Biochemist: The target is a halobacterial Hsp20/alpha crystallin family protein: MPSATHTTTQFPTRAVHDRSTGRLTVVVDALPAPVDDITVTASSTRVYLRIEQEDTTFERVVSPPVRLEEFTDDREAVYNNGVLTVTVGTERRYGH

The starting binder is this nanobody: QVQLQESGGGLVQAGGSLRLTCALSERSSRLYVEGWFRQPPGKEREFVASLSLKDGETHYTDSVKGRFTISRDNAENTLYLQMNSLKTEDTAVYYCAAKFINYEGRRVPIQYWGQGTQVTVSS

The two are predicted to dock like this:
Amino acid sequence: MPSATHTTTQFPTRAVHDRSTGRLTVVVDALPAPVDDITVTASSTRVYLRIEQEDTTFERVVSPPVRLEEFTDDREAVYNNGVLTVTVGTERRYGH
Amino acid sequence: QVQLQESGGGLVQAGGSLRLTCALSERSSRLYVEGWFRQPPGKEREFVASLSLKDGETHYTDSVKGRFTISRDNAENTLYLQMNSLKTEDTAVYYCAAKFINYEGRRVPIQYWGQGTQVTVSS
């Protein structure tokens, strides 16, 4: 089931998990941040977002939305028209 | 903010040439690679060519090797795709793309895409 997360009004953020495809999409309205101020990293346990401002730093950490699942290496970030879209795959932790 | 604007598409006879242009609206020290992708009718977007800004290395998909040349003009902050000996199978919407490396860790490159320009090759 998809879910949405809002954590700040400065850079509005949503997250949607599509269980049918196993993908988590995080959308950030990052205007007016230039790409040089934006950092996206991901591991099997988290997606990390950072936007540097003059005096402050916006940070968000997103964990896999389903217990016992991990993020995969299927990862993408696109920044067009002030909107940052991060997509990451999920899979069950016990792949053996 | 960063915008990619493609131009130079159009209708051309097989065997002809076109030069696609992609203007980048601003510079960034983190710009890592630029490239061209295409989406043929009814197919998924596919890789065409890339240019590394670190060392100038180029890569091409096999079907265009020897016919297409990617290059850039650093002074104009512009990427080109010279397409020679065009074939009907080159018909597609061509997209310019740019990738930015955020620093450190388990990085996810941040990508920008243009809106696309149509190339139609008739026989």

Where do they meet?

Structural biologist: Along the target's strands I38 to A42 and R75 to V78, flanked by helical V35 and D36 and loop residues Y79 and N80. Numbering runs sequentially along each chain. The binder's CDR3 pairs with the target's backbone through R106, V108 and Q111, while F100, I110 and Y112 gather around target V35. In CDR1, S28 and R30 hydrogen-bond to target D36. All structures and binding outcomes here are computed, not measured.

Biochemist: Taking that design as the parent, what do N102T, G105P and Q111Y do in CDR3?

Structural biologist: Predicted binding is reduced. Neither N102 nor G105 has a steady contact in the parent, while Q111 forms backbone hydrogen bonds with target A77 and Y79. The mutant cannot be placed reliably, and no single mutation can be blamed.

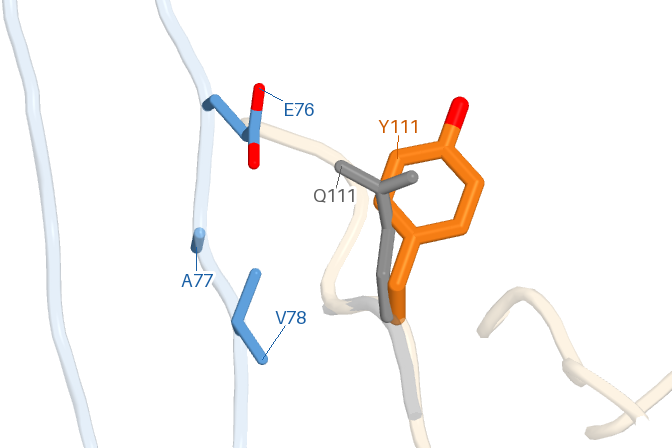
Q111Y beside target E76, A77 and V78, with the old side chain gray, the new one orange and target residues blue. Throughout, dashed lines are the polar contacts of just the one model drawn; the text counts only contacts that most of the models share.

Biochemist: What about P109R alone?

Structural biologist: It is predicted to be strongly deleterious. P109 only grazes target A77, yet with arginine no dependable binding arrangement emerges. Proline restricts the backbone, so it may hold its neighbours V108 and I110 in position.

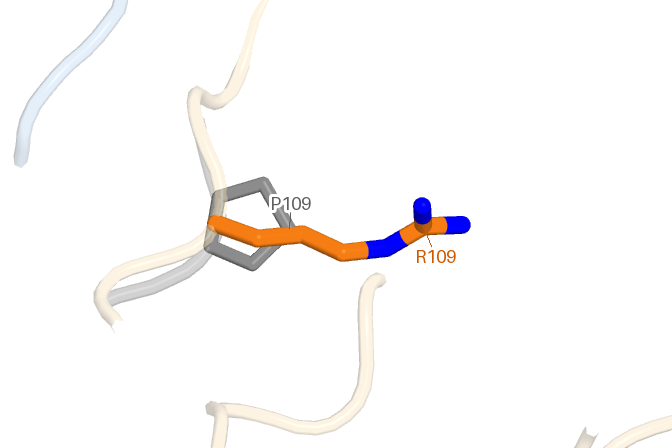
P109R, with no target residue near enough to draw.

Biochemist: And S28N in CDR1, with Y103T and R106K in CDR3?

Structural biologist: Predicted binding is greatly reduced. In the parent, S28 hydrogen-bonds to target D36, Y103 has no steady contact, and R106 pairs with the backbone of target A42 and rests against S43. Two of these changes look conservative, but the mutant's placement is uncertain and the cause unresolved.

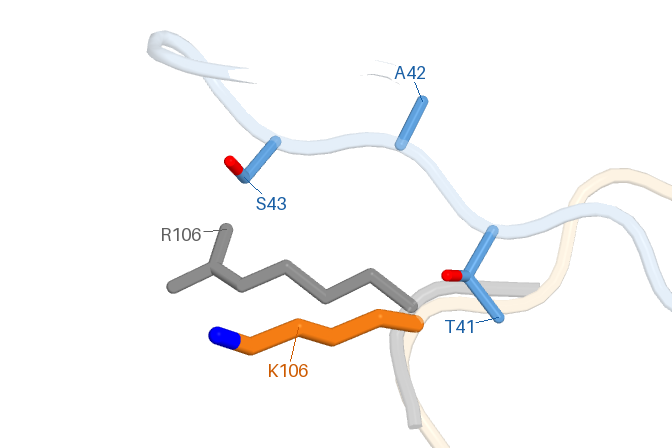
R106K near target T41, A42 and S43.

Biochemist: How does S29G in CDR1 fare with R107S and Q111Y?

Structural biologist: Predicted binding is improved, and this becomes the parent. Position 29 still brushes target D36, position 107 brushes V40 and T41, and Y111 keeps the backbone bonds to A77 and Y79. The gains lie elsewhere: binder E104 forms a salt bridge with target R50, and V108 packs against target A42. The loop may settle differently, though the credit belongs to the set.

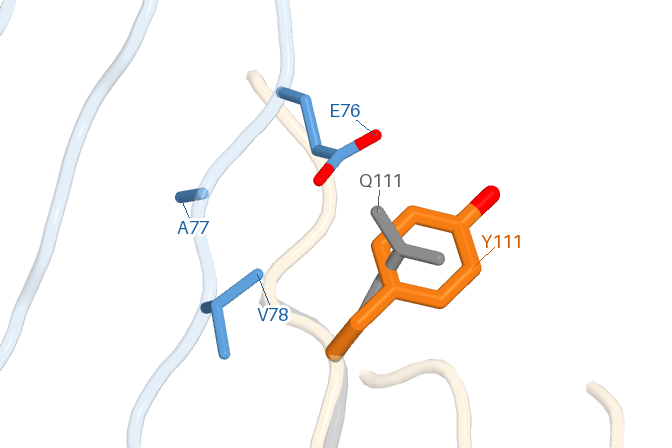
Q111Y alongside target E76, A77 and V78.

Biochemist: What happens with V33A in CDR1?

Structural biologist: It is predicted to be beneficial and is carried forward. Neither side chain steadily touches the target, and binder V108 actually loses its packing against target A42. The contacts do not explain the gain; a smaller residue might give the binder's loops room to settle.

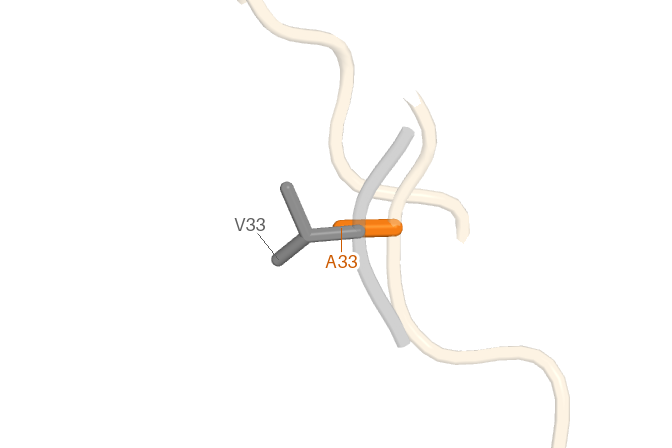
V33A, with no target residue within drawing range.

Biochemist: Suppose R106G removes that side chain altogether?

Structural biologist: Predicted binding is essentially unchanged, so the parent stays. Glycine gives up packing against target A42 and S43 but keeps the backbone bond to A42. Binder R30 gains a hydrogen bond to the backbone of target V35, and P109 gains one with A77. The arginine side chain appears dispensable.

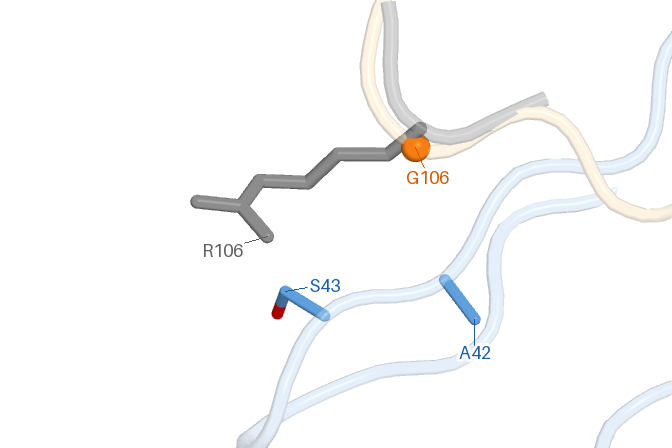
R106G next to target A42 and S43.

Biochemist: What does S52R do in CDR2?

Structural biologist: It is predicted to be neutral and is not kept. Neither serine nor the longer, positively charged arginine finds a steady partner on the target.

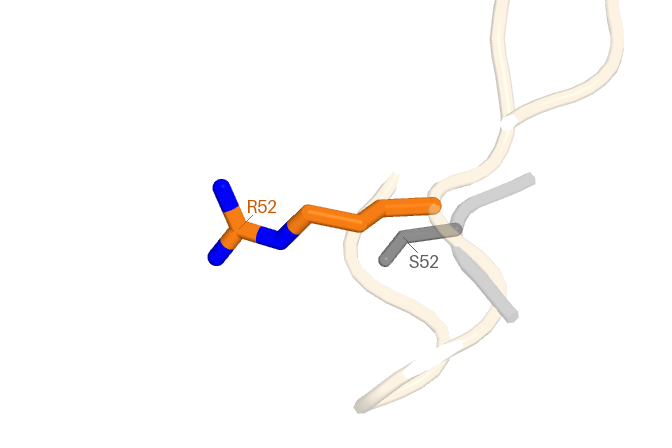
S52R, with no target residue close enough to show.

Biochemist: How about G29Y, S107E and V108S?

Structural biologist: Predicted binding is sharply reduced, and the binder shifts. V108 pairs with the backbone of target V40 and packs against V40, T41, R75 and E76; serine instead hydrogen-bonds to the backbone of A77. E107 lands on target V35, close to the like charge of D36. Y29 has no steady contact, binder R30 loses target D36, and F100 loses V35. New packing by P109 on target V40 and I110 on A77 does not compensate. Lost nonpolar packing and charge repulsion are both plausible causes.

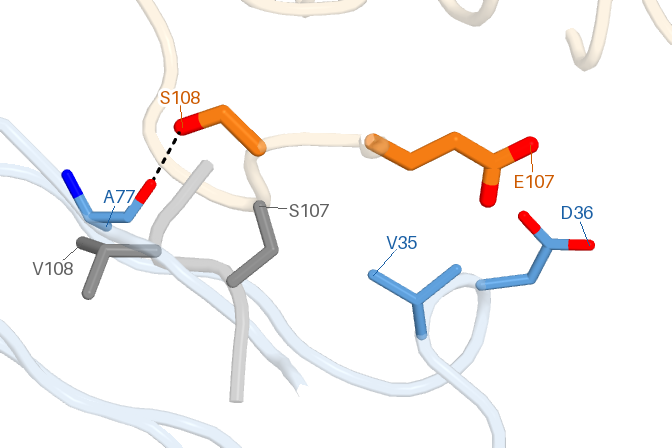
V108S and S107E near target V35, D36 and A77, with the old binder superposed on the new pose.

Biochemist: And E57S in CDR2, together with E104G and R106G?

Structural biologist: Predicted binding is about the same, and the parent stands. Position 57 makes no steady contact either way, and G106 behaves as before, with the same extra bonds from R30 and P109. E104G removes the salt bridge to target R50, which suggests that this charge pair contributes little.

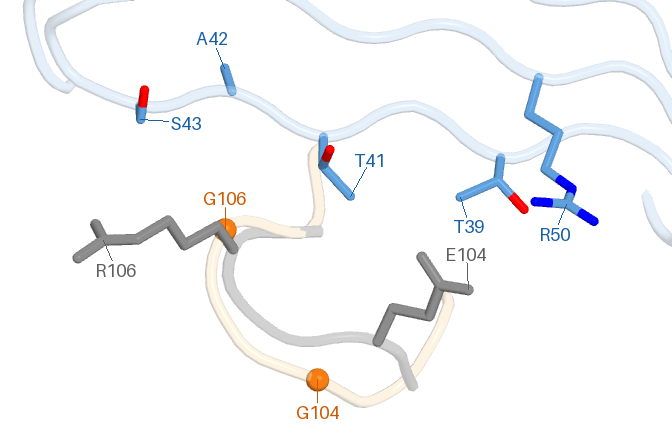
R106G and E104G with target T39, T41, A42, S43 and R50.

Biochemist: What comes of G105S, I110N and Y111K?

Structural biologist: The combination is predicted to be highly deleterious, with no trustworthy placement. In the parent, G105 skims target T41, Y111 pairs with A77 and Y79, and I110 nestles among V35, I38 and V40. Polar asparagine would suit that hydrophobic patch poorly, though the other mutations may contribute.

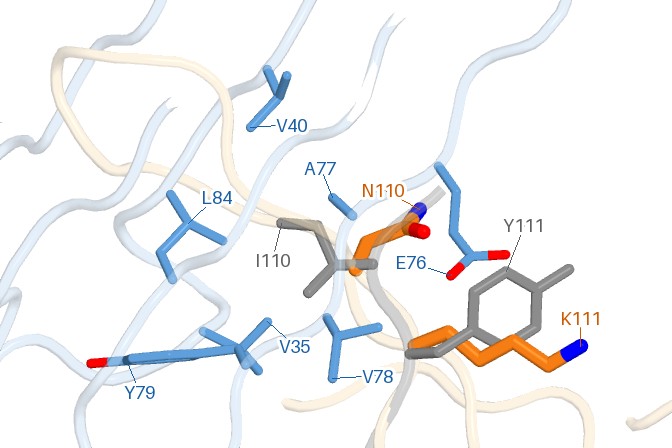
I110N and Y111K overlaid on the parent's pose, with target V35, V40, E76 to Y79 and L84.

Biochemist: What if that stretch stays hydrophobic, with I110V, Y111I and Y112W?

Structural biologist: Predicted binding is reduced. I111 keeps the backbone bonds to target A77 and Y79, and W112 packs on V35 and Y79 as tyrosine does. The shorter V110 touches target V35 and Y79 but no longer reaches I38 or V40. It may underfill the patch, although this mutant does not isolate it.

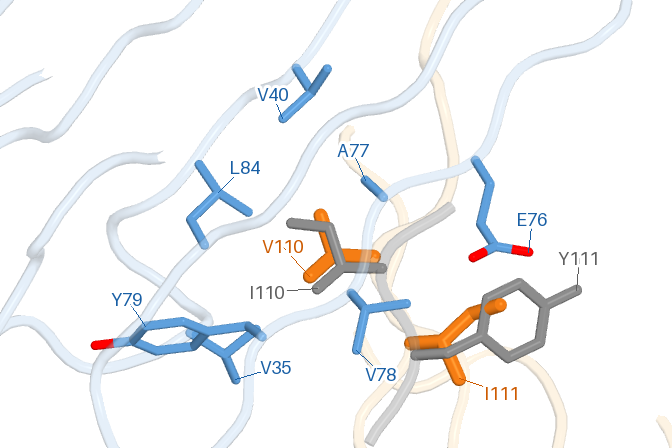
I110V and Y111I among target V35, V40, E76 to Y79 and L84.

Biochemist: And the combination S28N, R106I and Y112D?

Structural biologist: Predicted binding is much reduced, and the complex is too uncertain to read new contacts. Aspartate puts a charge where Y112 covers target V35 and Y79, which is probably costly. Asparagine could also disturb position 28's bond to target D36, and branched isoleucine might hinder position 106's pairing with A42.

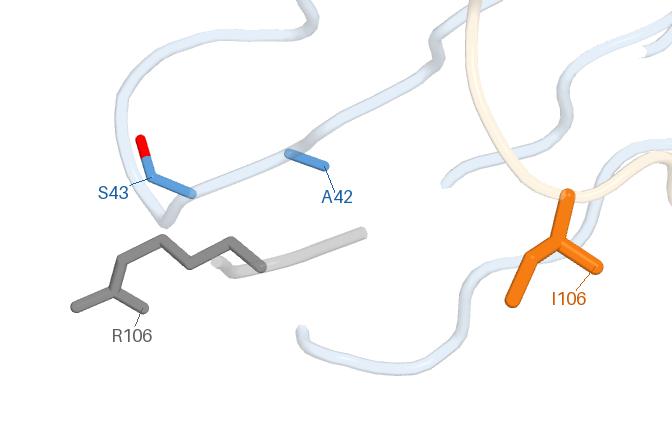
R106I overlaid on the parent's pose, beside target A42 and S43.

Biochemist: What about F100I and E104G, with Y111Q restoring the glutamine?

Structural biologist: Together they are predicted to be strongly deleterious, leaving no reliable arrangement. Losing E104's bridge to target R50 was tolerated earlier, so suspicion falls on the aromatic residues. F100 packs against target V35, and isoleucine may fit less well. Both glutamine and tyrosine at 111 can pair with target A77 and Y79, so any cost there is likely subtler.

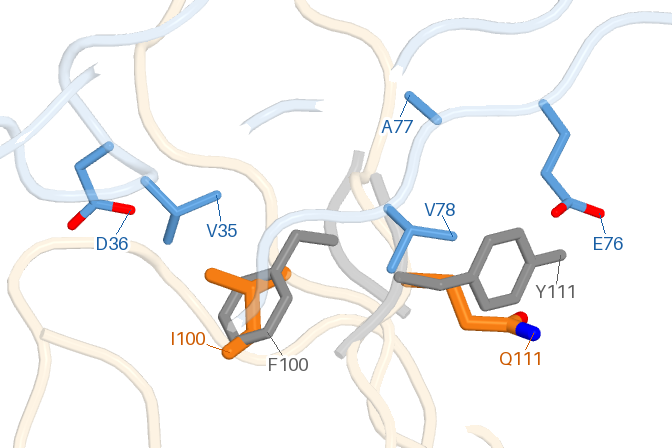
Y111Q and F100I overlaid on the parent's pose, with target V35, D36, E76, A77 and V78.

Biochemist: How do S28T, N102T and R106G behave together?

Structural biologist: Predicted binding is improved, making this the new parent. T28 keeps the hydrogen bond to target D36 and adds packing, plausibly through its extra methyl group. N102, which in the outgoing parent hydrogen-bonds to and packs on target T39, becomes a threonine that only brushes I38 and T39. G106 keeps its pairing with target A42, and P109 gains the backbone bond to A77. Since R106G alone was neutral, one or both threonines probably matter.

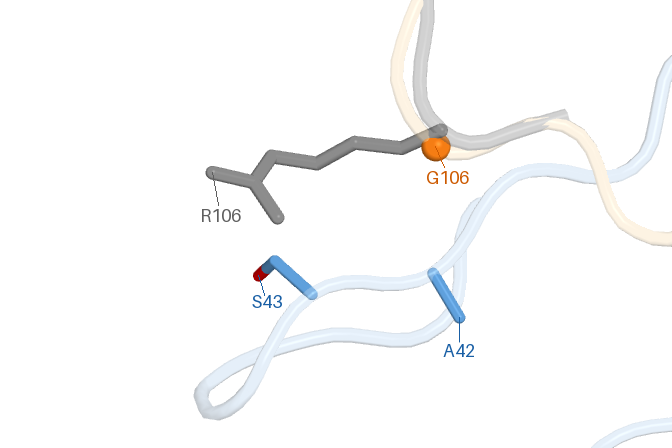
R106G beside target A42 and S43.

Biochemist: What does E57S do by itself?

Structural biologist: It is predicted to be neutral and is left out. This CDR2 position has no steady target contact before or after, so removing its charge seems to matter little.

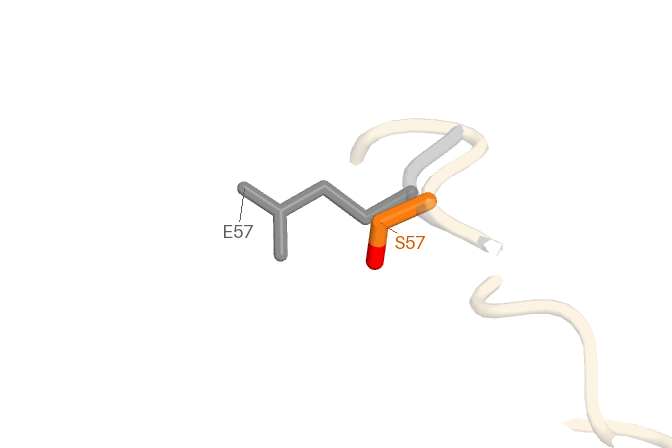
E57S, with no target residue near enough to appear.

Biochemist: And E57S combined with E104G and G105P?

Structural biologist: Predicted binding is roughly unchanged, so the parent remains. Position 57 still has no partner, the bridge to target R50 disappears, and P105 skims T41 as glycine does. Binder T102 gains a hydrogen bond to the backbone of target V40, while P109 loses its bond to A77. This part of the loop appears accommodating.

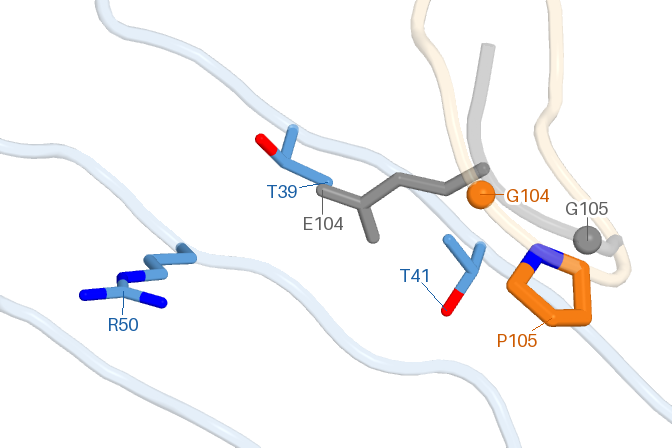
E104G and G105P near target T39, T41 and R50.

Biochemist: What is the effect of P109L?

Structural biologist: Predicted binding is greatly reduced, with no dependable placement. P109 bonds to target A77 through its backbone carbonyl, which leucine also has, and the previous mutant lost that bond without evident cost. With charged arginine and nonpolar leucine both faring badly, the likelier explanation is that the proline ring shapes the loop.

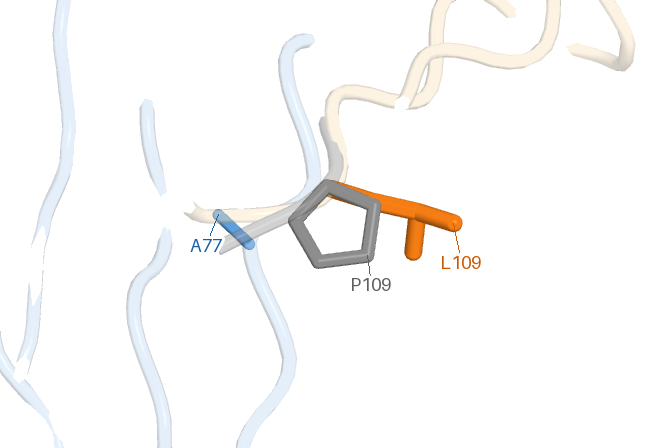
P109L next to target A77.

Biochemist: Which design is best overall?

Structural biologist: The one carrying S28T, S29G, V33A, N102T, R106G, R107S and Q111Y. Its predicted binding is greatly improved over the start, and its interface is modelled with confidence: QVQLQESGGGLVQAGGSLRLTCALSERTGRLYAEGWFRQPPGKEREFVASLSLKDGETHYTDSVKGRFTISRDNAENTLYLQMNSLKTEDTAVYYCAAKFITYEGGSVPIYYWGQGTQVTVSS

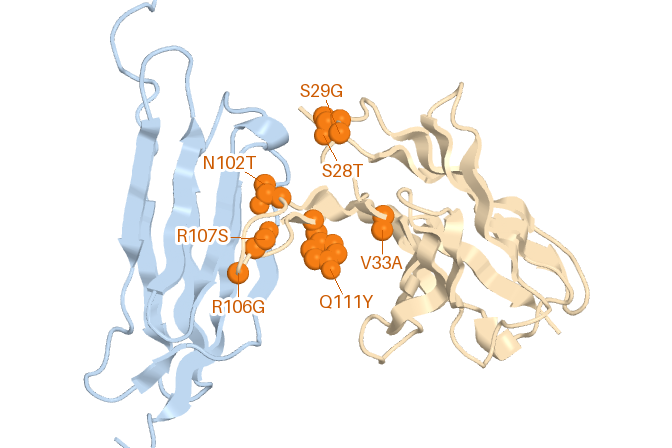
The whole final complex, with the target pale blue, the binder pale orange and side chains that differ from the start as orange spheres.

Biochemist: So what does this target want from a binder?

Structural biologist: The predictions favor a CDR3 that pairs with the target's backbone: binder 106 with A42, 108 with V40, 109 with A77, and 111 with A77 and Y79. Glycine suffices at 106, proline is preferred at 109, and the best design has tyrosine at 111.

They also favor nonpolar cover around those bonds: V108 against target V40 and its neighbours, I110 against V35 and I38, aromatic F100 and Y112 against V35, and framework W113 against V78. Target D36 is met by a small hydroxyl-bearing residue at binder 28 and by R30, and alanine is favored over valine at 33. Binder positions 52, 57 and 104 seem tolerant, despite E104's salt bridge.

The clearest thing to avoid is replacing P109. Polar or charged residues at 108, 110 and 112, an acidic residue at 107, asparagine at 28 and loss of the ring at 100 also look unfavorable in the predictions, though that evidence comes only from combined mutations.